# Core-binding domain minibinder: replacements at a helical interface

## Sequences and site

The target was a bacterial core-binding (CB) domain-containing protein, and the sequence used may be only one domain of it. Domains of this kind are best known from tyrosine recombinases, where they help to hold DNA. The binder was a minibinder of 94 residues.

Target sequence: MSKPKLLDQMRDAIRVRHYSMRTEEAYVYWIKRFIFYHEKRHPLHMGEQEVSKFLSHLAVEGKVSASTQNQALSALLFLYQEVLKQELNWINNVKRAKKPSHSPLGH

Starting design: MSEEQLKRVRKFADSAIKSAEKQLKKARKARAEVRSKKLSPEARERAAKRARKAYWQFRIILRVFKDLDSPKLRELRTVKFPELKEIVKELESQ

Predicted structure:
């Protein structure tokens, strides 16, 4: 499990935005599941490829409802966009005529 | 993939598509607001951020379901995602 500092940051970001306690608990749960799925790697060292792989696993597994799986998607988007402040740099890649490229965070 | 697994994957895809469509609607509204009045630099940045969030959500969904044959995903990929790219370009140039 990553340091309590990451989860504290996650909870703080959720609370500042006045999300419900139920949402906070769900998001923390999914972040822990994501980290454990990737052998306890810290999210700062993971990216779009790891997020997609985890969500693809959930899509095929079929053990939770579709709404619950969408909740996992929302939690991971929140983690990277609001907590870790990692932004997609896709505009520059498209405008600069780059060949098919992947996120700097990997495939 | 079994027929049962495929049914569950399609159900998840439908839910994810609905969430993405809601984000596109918010991005459209943000673009309309930017076009209709002069906004503070902070408000313009919030509009651009909303469009970037929608774009990333589309990228993830299209990647997760890249092998699923679905009319809704085809529309998302070929019609809605290009539209969203235009919205992001417009709001980033502001």
């Amino acid at each position: 499990m990553s340091k309590p500092k990451l989860l504290d940051q996650m909870r703080d970001a959720i609370r500042v935005r006045h999300y419900s306690m139920r949402t906070e608990e769900a998001y923390v749960y999914w972040i822990k599941r994501f980290i454990f799925y990737h052998e306890k790697r810290h999210p700062l060292h993971m990216g779009e490829q790891e997020v997609s792989k985890f969500l693809s696993h959930l899509a095929v597994e079929g053990k939770v409802s579709a709404s619950t799986q969408n909740q996992a998607l929302s939690a991971l988007l929140f983690l990277y966009q609001e907590v870790l402040k990692q932004e997609l740099n896709w505009i520059n890649n498209v405008k600069r005529a780059k060949k098919p490229s992947h996120s700097p965070l990997g495939h | 993939m079994s027929e049962e697994q495929l049914k569950r994957v399609r159900k998840f895809a439908d839910s994810a598509i609905k969430s993405a469509e809601k984000q596109l609607k918010k991005a459209r509204k943000a673009r309309a607001e930017v076009r209709s009045k002069k906004l503070s630099p902070e408000a313009r940045e919030r509009a651009a951020k909303r469009a970037r969030k929608a774009y990333w959500q589309f990228r993830i969904i299209l990647r997760v379901f890249k092998d699923l044959d679905s009319p809704k995903l085809r529309e998302l990929r070929t019609v809605k995602f290009p539209e969203l790219k235009e919205i992001v370009k417009e709001l980033e140039s502001q």

Everything below is computed: the structures are models, and the outcomes are predictions of binding taken from a model's own score for the interface, with nothing measured in a laboratory.

The binder met the target mainly through its first two helices. On helix 1, Arg8, Val9, Lys11 and Phe12 lay against a stretch of the target running from Ala59 to Asn70. On helix 2, Ile60, Ile61 and Val64 covered target residues Val51, Leu55 and Leu73, while Trp56 and Gln57 reached Leu77. Around this greasy strip the target was acidic: its Glu48 paired with binder Arg59 and Arg63, its Glu82 with Lys49, and its Glu87 with Arg52. Helix 3 added lighter contacts from Val88 and Glu92 to the target's Trp90 and Ile91.

In each round, one or more replacements were made on the best design so far, called the baseline here.

## Round 1: Gln23Asn

Gln23Asn, on helix 1, was predicted to be advantageous, and it joined the baseline. Neither the old side chain nor the new one had a steady contact with the target. Elsewhere, Trp56 gained a contact with target Glu87 and Ile60 one with Leu88, while Lys53 lost Gln81, Ile60 lost Glu48 and Val88 lost Trp90. Both residues are polar amides, differing only in length, and these mixed shifts do not explain the gain.

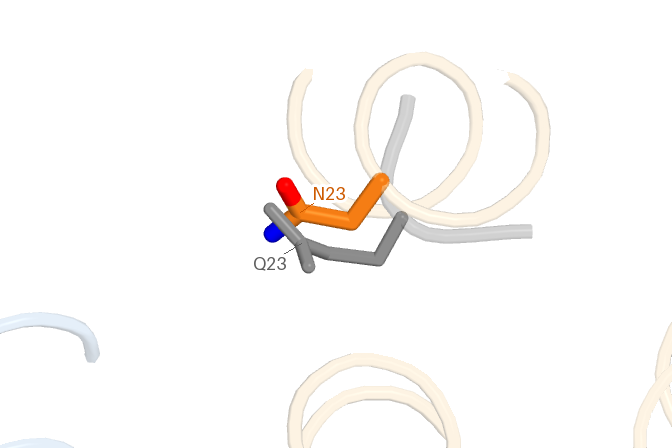
Close-up of Gln23Asn, with the old side chain gray and the new one orange; target residues are blue in these views, but none lies close enough to be drawn here. Dashes in these pictures mark polar contacts in a single prediction; the discussion ignores those that don't recur across predictions.

## Round 2: Lys11Ile, Phe12Trp and Arg59Glu

The combination of Lys11Ile and Phe12Trp on helix 1 with Arg59Glu on helix 2 was predicted to be severely damaging, so the baseline stood. Before the change, Lys11 had only a slight contact with target Ala66, Phe12 lay against Ala59, Gln69 and Asn70, and Arg59 formed a salt bridge with Glu48. The model did not settle on a reliable placement for the variant, so its new contacts cannot be read. A likely contributor was charge: Glu59 would face the target's Glu48 with a like charge. The three effects were not separated.

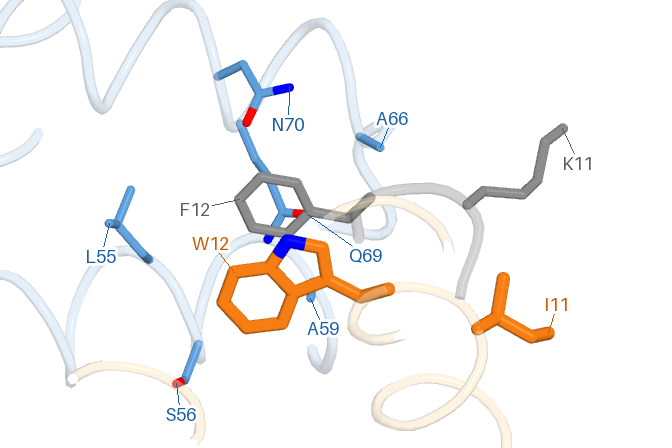
Close-up of Phe12Trp and Lys11Ile, with target residues Leu55, Ser56, Ala59, Ala66, Gln69 and Asn70.

## Round 3: Arg8Leu

For Arg8Leu, tested alone on helix 1, the predicted effect was strongly negative, and Arg8 was kept. The arginine had rested against target Gly62; the leucine made only a faint contact with Ala59. Trp56 also lost Glu87 and Ile60 lost Leu88, though Lys53 regained Gln81. Leucine cannot supply arginine's positive charge, which may have mattered, but no charged partner was recorded for Arg8, and the contacts alone do not account for so large a drop.

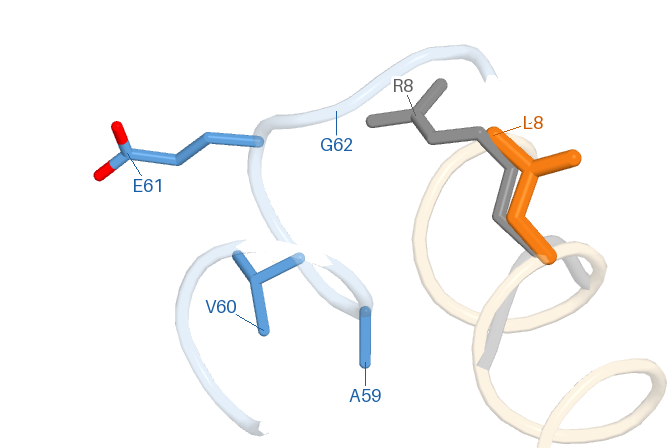
Close-up of Arg8Leu, with target residues Ala59, Val60, Glu61 and Gly62.

## Round 4: Ser19Asn

Ser19Asn, on helix 1, was predicted to be tolerated, with no real change in either direction; the baseline kept Ser19. Both the serine and the asparagine touched target Asn70 only lightly. Val9 gained Val60, while Arg8 lost Gly62, Ser15 lost Ala66 and Trp56 lost Glu87. Swapping one small polar side chain for another at the edge of the contact probably asked little of the interface.

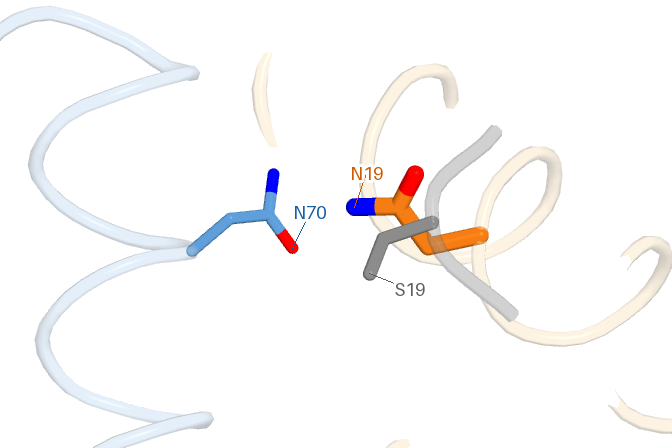
Close-up of Ser19Asn, with target residue Asn70.

## Round 5: Arg8Val, Lys89Ala and Glu92Leu

Arg8Val on helix 1, made together with Lys89Ala and Glu92Leu on helix 3, was predicted to be very harmful, and none of the three was carried forward. Arg8 gave up Gly62, and Val8 had only weak contacts with target Ala59, Val64 and Gln69. Positions 89 and 92 had no steady contact before or after. Arg52 gained Leu88, Ser15 lost Ala66, and Ile60 exchanged Leu88 for Glu48. As with leucine in round 3, a short uncharged side chain replaced arginine at position 8, but the helix 3 changes may also have contributed.

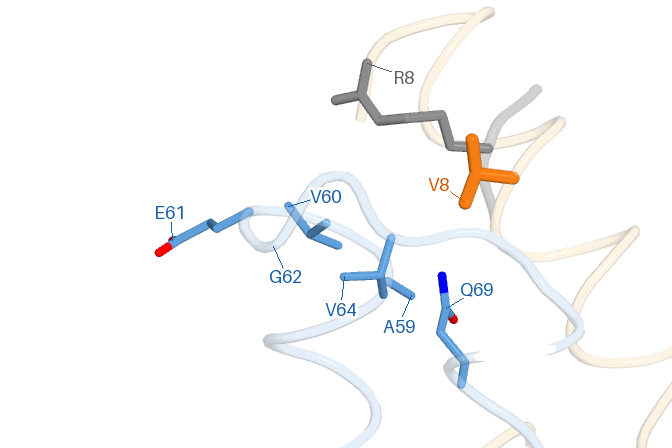
Close-up of Arg8Val, with target residues Ala59, Val60, Glu61, Gly62, Val64 and Gln69.

## Round 6: Ala16Pro, Arg59Met and Arg63Met

Ala16Pro on helix 1, with Arg59Met and Arg63Met on helix 2, carried a large negative predicted effect, and the baseline was unchanged. Ala16 had brushed target Asn70, while both arginines had formed salt bridges with Glu48 and Arg63 had also lain against Ser52. No dependable placement came out for the variant. Methionine is uncharged and cannot replace those salt bridges, and proline tends to disrupt a helix; either could have contributed, and the round cannot tell them apart.

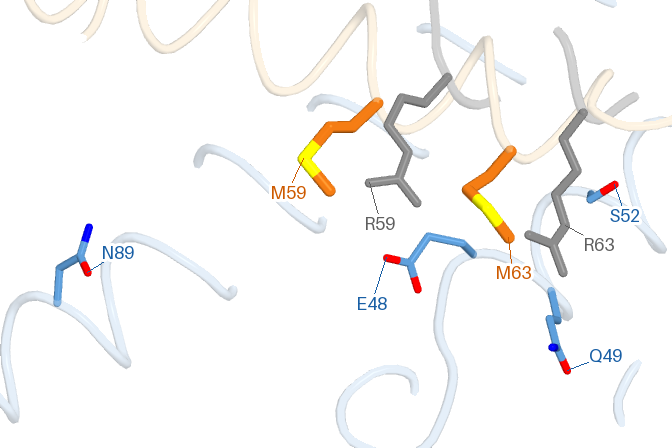
Close-up of Arg63Met and Arg59Met, with target residues Glu48, Gln49, Ser52 and Asn89.

## Round 7: Lys49Ser, Trp56Ala and Phe58Thr

Three helix 2 replacements, Lys49Ser, Trp56Ala and Phe58Thr, were predicted to be harmful together, and the baseline stayed in place. Lys49 had formed a salt bridge with target Glu82 and a backbone hydrogen bond to Gln81, despite sitting near the like-charged Arg17; Ser49 kept no steady contact. Trp56 had been hydrogen-bonded to Glu87 and set against Asn89, whereas Ala56 only grazed Leu77 and Gln81. Phe58 had no steady contact, nor did Thr58. Arg8 also lost Gly62, and Arg63 its salt bridge with Glu48. The lost charge pairing is a plausible reason, but the shares are unknown.

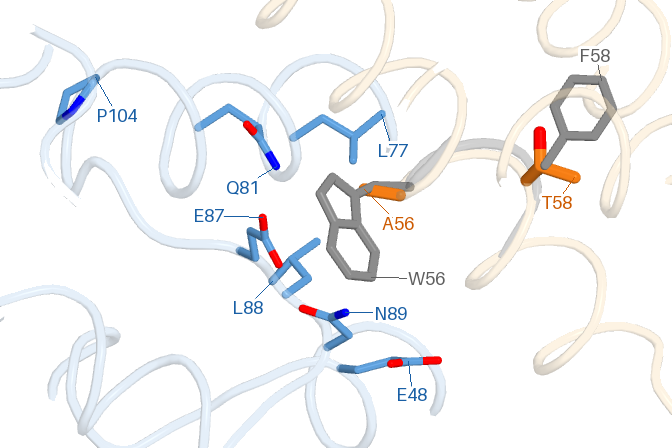
Close-up of Trp56Ala and Phe58Thr, with target residues Glu48, Leu77, Gln81, Glu87, Leu88, Asn89 and Pro104.

## Round 8: Arg52Lys, Gln57Leu and Ile61Thr

Arg52Lys, Gln57Leu and Ile61Thr, all on helix 2, were together predicted to be highly damaging and were dropped. Arg52 had a salt bridge with target Glu87; Lys52 lay against Leu88 instead. Leu57 kept Leu77 and added Leu73, while Thr61 held only a trace of Ile61's contact with Leu73. Arg8 moved from Gly62 to Lys63, Val9 gained Val60 and Ile60 gained Glu48. Threonine is smaller and more polar than isoleucine, which may suit Leu73 less well, though the lost salt bridge could equally have counted.

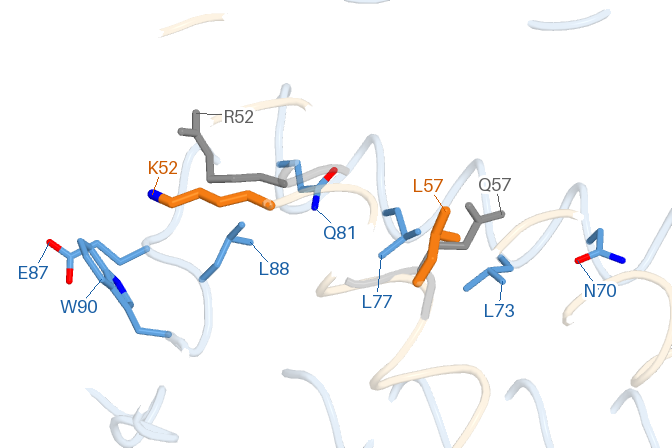
Close-up of Arg52Lys and Gln57Leu, with target residues Asn70, Leu73, Leu77, Gln81, Glu87, Leu88 and Trp90.

## Round 9: Arg63Ile

Arg63Ile, a single replacement on helix 2, was predicted to be damaging, and Arg63 remained in the baseline. Isoleucine still lay against target Glu48 and Ser52, but the salt bridge with Glu48 was gone. Phe12 gained Leu55, Lys53 gained Gln81 and Tyr55 gained Leu88, while Ile60 lost Leu88. Since the side chain kept its neighbors and several contacts were added, the missing positive charge beside an acidic residue is the likeliest reason.

## Round 10: Phe12Ile, Arg59Asp and Val88Ala

Phe12Ile, Arg59Asp and Val88Ala, one on each helix, had a strongly negative predicted effect, and the baseline was retained. Phe12 had covered target Ala59, Gln69 and Asn70, Arg59 had its salt bridge with Glu48, and Val88 had no steady contact. The variant's position on the target was too uncertain to interpret. Aspartate would place a negative charge opposite Glu48, a probable source of repulsion, but the effect of Ile12 remains unresolved.

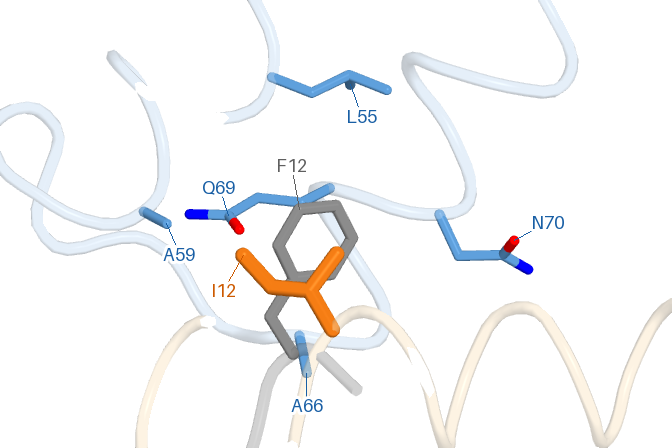
Close-up of Phe12Ile, with target residues Leu55, Ala59, Ala66, Gln69 and Asn70.

## Round 11: Pro41Ala, Trp56Arg and Arg63His

Pro41Ala, Trp56Arg and Arg63His, all on helix 2, were predicted to be very harmful as a set, and the baseline did not change. Pro41 had no steady contact. Trp56 had lain against target Glu87 and Asn89, with a hydrogen bond to Glu87, and Arg63 had paired with Glu48 beside Ser52. The model offered no trustworthy arrangement for the variant. Histidine is a weaker carrier of positive charge than arginine, which may have cost something at Glu48; the rest stays open.

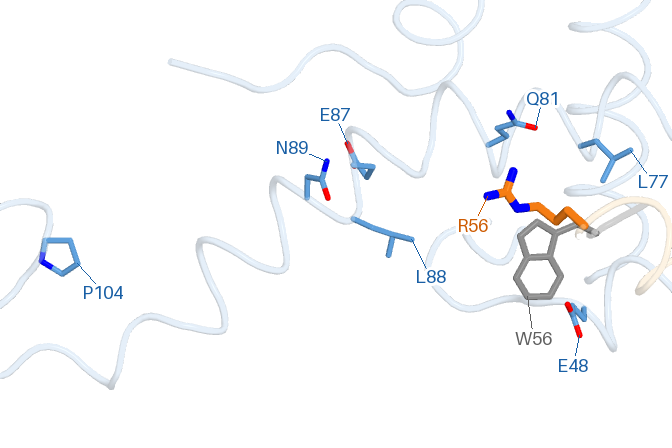
Close-up of Trp56Arg, with target residues Glu48, Leu77, Gln81, Glu87, Leu88, Asn89 and Pro104.

## Round 12: Arg52Ala, Gln57Tyr and Ile60Thr

With Arg52Ala, Gln57Tyr and Ile60Thr on helix 2, the prediction was a large loss, and all three were set aside. Ala52 lost the salt bridge with target Glu87 and only skimmed Gln81. Tyr57 kept Leu77, added Leu73 and formed hydrogen bonds to Asn70 and Ser74. Thr60 kept Leu73 but lost Val51 and Leu88. Phe12 gained Leu55, whereas Arg8 lost Gly62, Trp56 lost Glu87 and Arg63 lost Ser52. Tyrosine's new contacts evidently did not offset the other changes; losing the charge at position 52 is one plausible cause.

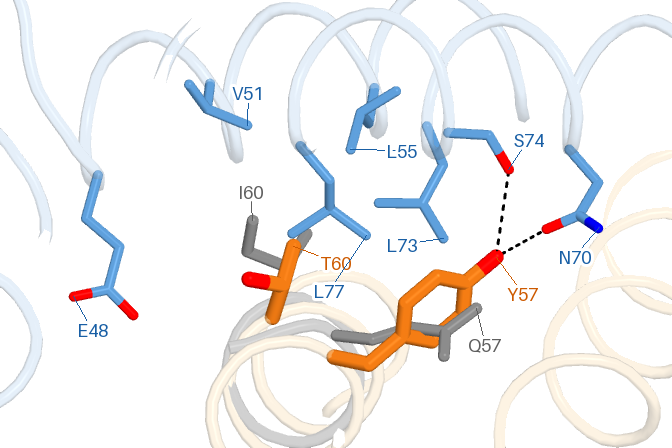
Close-up of Ile60Thr and Gln57Tyr, with target residues Glu48, Val51, Leu55, Asn70, Leu73, Ser74 and Leu77.

## Round 13: Lys53Phe, Val88Tyr and Glu92Ser

Lys53Phe on helix 2, with Val88Tyr and Glu92Ser on helix 3, was predicted to be helpful, and all three entered the baseline. Lys53 had only faint contacts with target Leu77 and Gln81; Phe53 settled against Leu77, and its backbone hydrogen-bonded to Gln81. Tyr88 formed a hydrogen bond to Glu87 where Val88 had no steady contact. Position 92 had none before or after. Arg52 gained Gln81 and Ile60 gained Glu48, though Lys49 now sat near the like-charged Lys85. An aromatic ring beside Leu77 is a reasonable part of the explanation, but the gain belongs to the set.

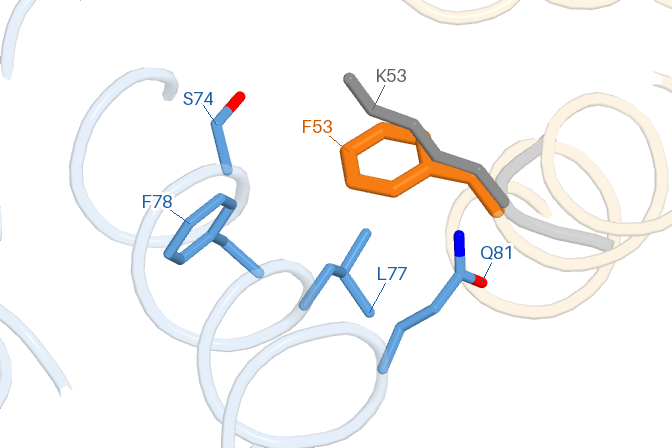
Close-up of Lys53Phe, with target residues Ser74, Leu77, Phe78 and Gln81.

## Round 14: Phe12Trp, Lys49Ser and Phe53Arg

Phe12Trp on helix 1, with Lys49Ser and Phe53Arg on helix 2, was predicted to be harmless overall, about level with the baseline, which kept its own residues. Trp12 reached target Leu55, Ala59, Ala66 and Gln69 and hydrogen-bonded to Asn70. Ser49 lost the salt bridge with Glu82, and Arg53 kept Leu77 and Gln81 but not the backbone hydrogen bond. Gln5 gained a hydrogen bond to the backbone of Val60, and Ser15 one to Asn70 while losing Ala66. Arg52 lost Gln81, and Trp56 its hydrogen bond to Glu87. New contacts may have balanced the lost charge pairing.

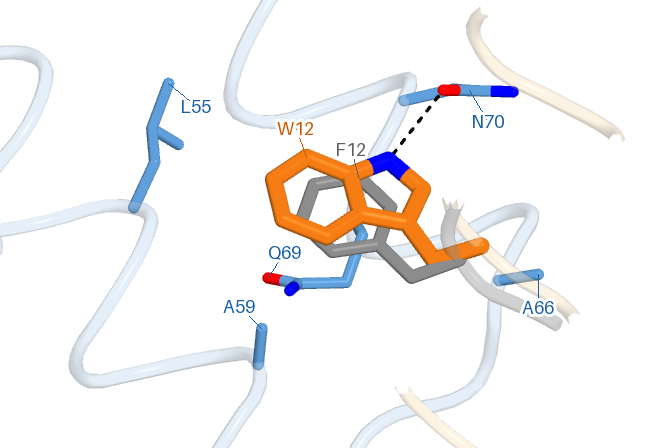
Close-up of Phe12Trp, with target residues Leu55, Ala59, Ala66, Gln69 and Asn70.

## Round 15: Arg59Ala

Arg59Ala, made alone on helix 2, was predicted to be severely damaging, and Arg59 was kept. The arginine's salt bridge with target Glu48 disappeared, leaving alanine with a marginal contact there. Arg52 also lost its salt bridge with Glu87, while Trp56 gained Ile91 and Lys49 moved away from Lys85. Alanine is short and uncharged, so losing the charge pairing at Glu48 is the likely main reason.

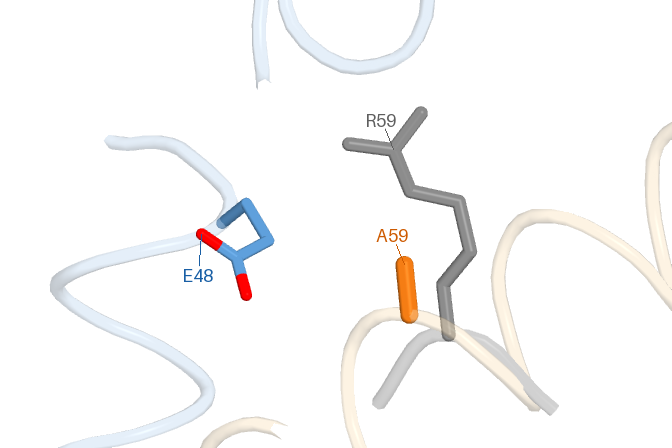
Close-up of Arg59Ala, with target residue Glu48.

## Round 16: Trp56Arg, Gln57Ala and Tyr88Val

Trp56Arg and Gln57Ala on helix 2, plus Tyr88Val on helix 3, had a strongly negative predicted effect and were not adopted. Trp56 had contacted target Glu48, Glu87, Leu88 and Asn89; Arg56 had only slight contacts, with Leu77, Tyr80, Gln81 and Gln86. Ala57 kept little of Gln57's contact with Leu77, and Val88 lost tyrosine's hydrogen bond to Glu87. Arg52 lost Gln81 and Arg63 lost Glu48. Contact shrank at all three positions, which fits the result without ranking them.

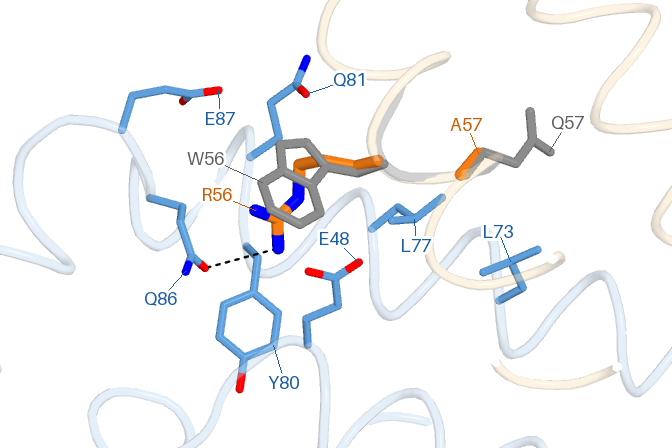
Close-up of Trp56Arg and Gln57Ala, with target residues Glu48, Leu73, Leu77, Tyr80, Gln81, Gln86 and Glu87.

## Round 17: Arg8Lys, Phe12Pro and Val64Phe

Arg8Lys and Phe12Pro on helix 1, with Val64Phe on helix 2, were predicted to be highly harmful, leaving the baseline as it was. Arg8 had touched target Gly62, Phe12 had covered Ala59, Gln69 and Asn70, and Val64 had sat against Ser52 and Leu55. The variant had no well-defined pose. Proline's tendency to break helices is a likely contributor, but the lysine and the bulkier phenylalanine cannot be judged separately.

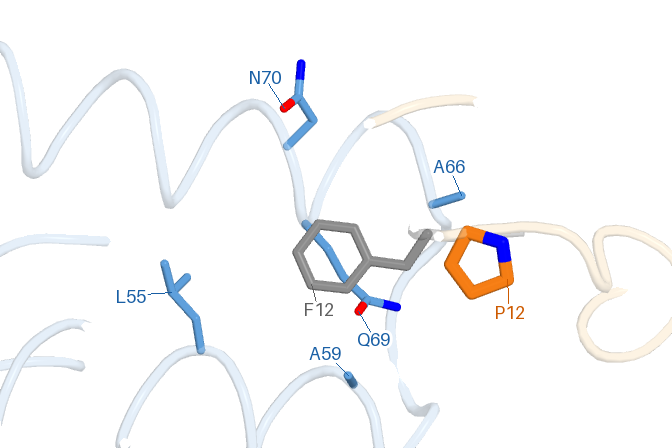
Close-up of Phe12Pro, laid onto the earlier design's pose, with target residues Leu55, Ala59, Ala66, Gln69 and Asn70.

## Round 18: Arg8Thr, Ser19Gln and Trp56Val

Arg8Thr and Ser19Gln on helix 1, with Trp56Val on helix 2, were predicted to be strongly damaging, and the baseline held. Arg8 had lain on target Gly62, Ser19 had come near Asn70, and Trp56 had its broad contact with Glu48, Glu87, Leu88 and Asn89. The modelled complex was again too uncertain to show what replaced them. Threonine lacks arginine's charge and length, a possible factor, but the three changes were not isolated.

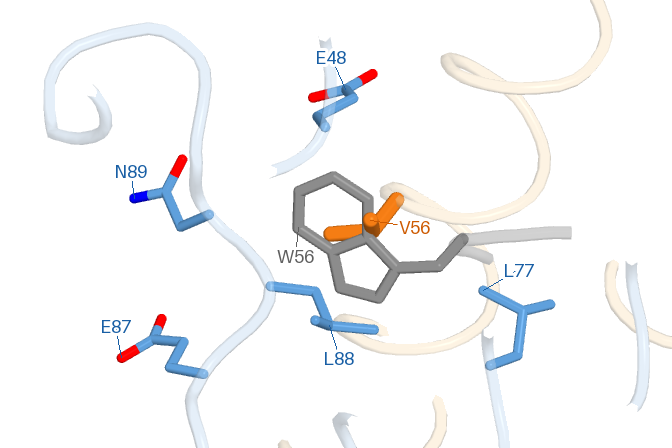
Close-up of Trp56Val, with target residues Glu48, Leu77, Glu87, Leu88 and Asn89.

## Round 19: Phe12Leu, Trp56Ala and Lys89Ala

Phe12Leu on helix 1, Trp56Ala on helix 2 and Lys89Ala on helix 3 were together predicted to be advantageous, and they became part of the baseline. Leu12 kept target Ala59 and Gln69 and added Ser65 and Ala66, giving up Asn70. Ala56 had only light contacts with Leu77 and Leu88, and position 89 had no steady contact either way. Arg8 gained Lys63, Ser15 gained a hydrogen bond to Asn70 and Arg59 gained further contact with Glu48; Val9 lost Ala59 and Ser15 lost Ala66. Leucine remains greasy enough for the alanines there, but the contacts do not show why losing the tryptophan cost so little.

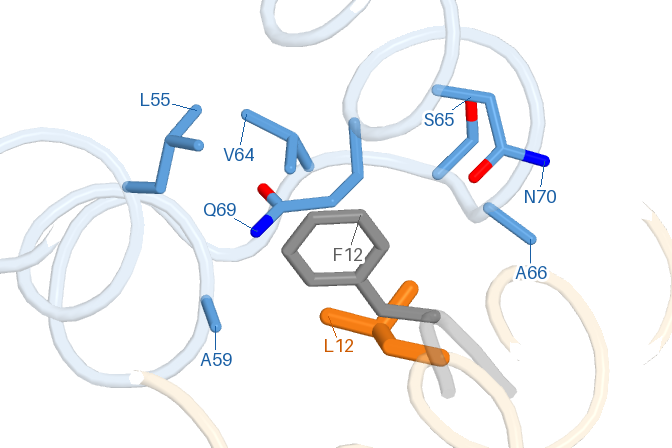
Close-up of Phe12Leu, with target residues Leu55, Ala59, Val64, Ser65, Ala66, Gln69 and Asn70.

## The final design

The design from round 19 was the overall best, predicted to be far better than the start. It combined Phe12Leu, Gln23Asn, Lys53Phe, Trp56Ala, Val88Tyr, Lys89Ala and Glu92Ser, and the model was confident of its interface.

Final design: MSEEQLKRVRKLADSAIKSAEKNLKKARKARAEVRSKKLSPEARERAAKRARFAYAQFRIILRVFKDLDSPKLRELRTVKFPELKEIYAELSSQ

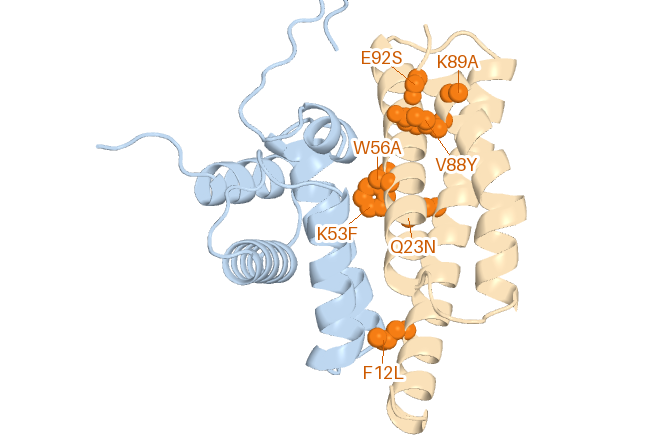
The whole final complex, with the target pale blue, the binder pale orange and the side chains that differ from the start shown as orange spheres.

## What this target wants from a binder

The predictions favor positive charge opposite the target's acidic residues. Arg59, facing Glu48, is the clearest case: alanine alone was predicted to be severely damaging, and every set that replaced this arginine fared equally badly. Arg63 is also best kept, since isoleucine alone was predicted to be harmful, although its salt bridge with Glu48 is absent from the final model. Arg52, paired with Glu87, is worth keeping too, but it was replaced only in sets. Lys49 is less certain: serine there appeared in one harmful set and one neutral one.

Arg8 should stay, as leucine alone was predicted to be very harmful, though its contacts do not explain why. Position 12 favors a greasy side chain against Ala59 and Ala66: leucine was in a helpful set, and tryptophan in both a neutral and a damaging one. Proline there is best avoided.

Along helix 2, Ile60, Ile61 and Val64 cover Val51, Leu55 and Leu73, and the predictions give no reason to change them. Position 53 can carry phenylalanine against Leu77, and tyrosine at 88 can reach Glu87; both arrived in one helpful set. Trp56 is not essential, since alanine was part of the best design, but arginine and valine appeared only in sets that fared badly. Finally, Gln23Asn is a reminder that a replacement far from the target can shift the prediction for reasons the contacts do not show.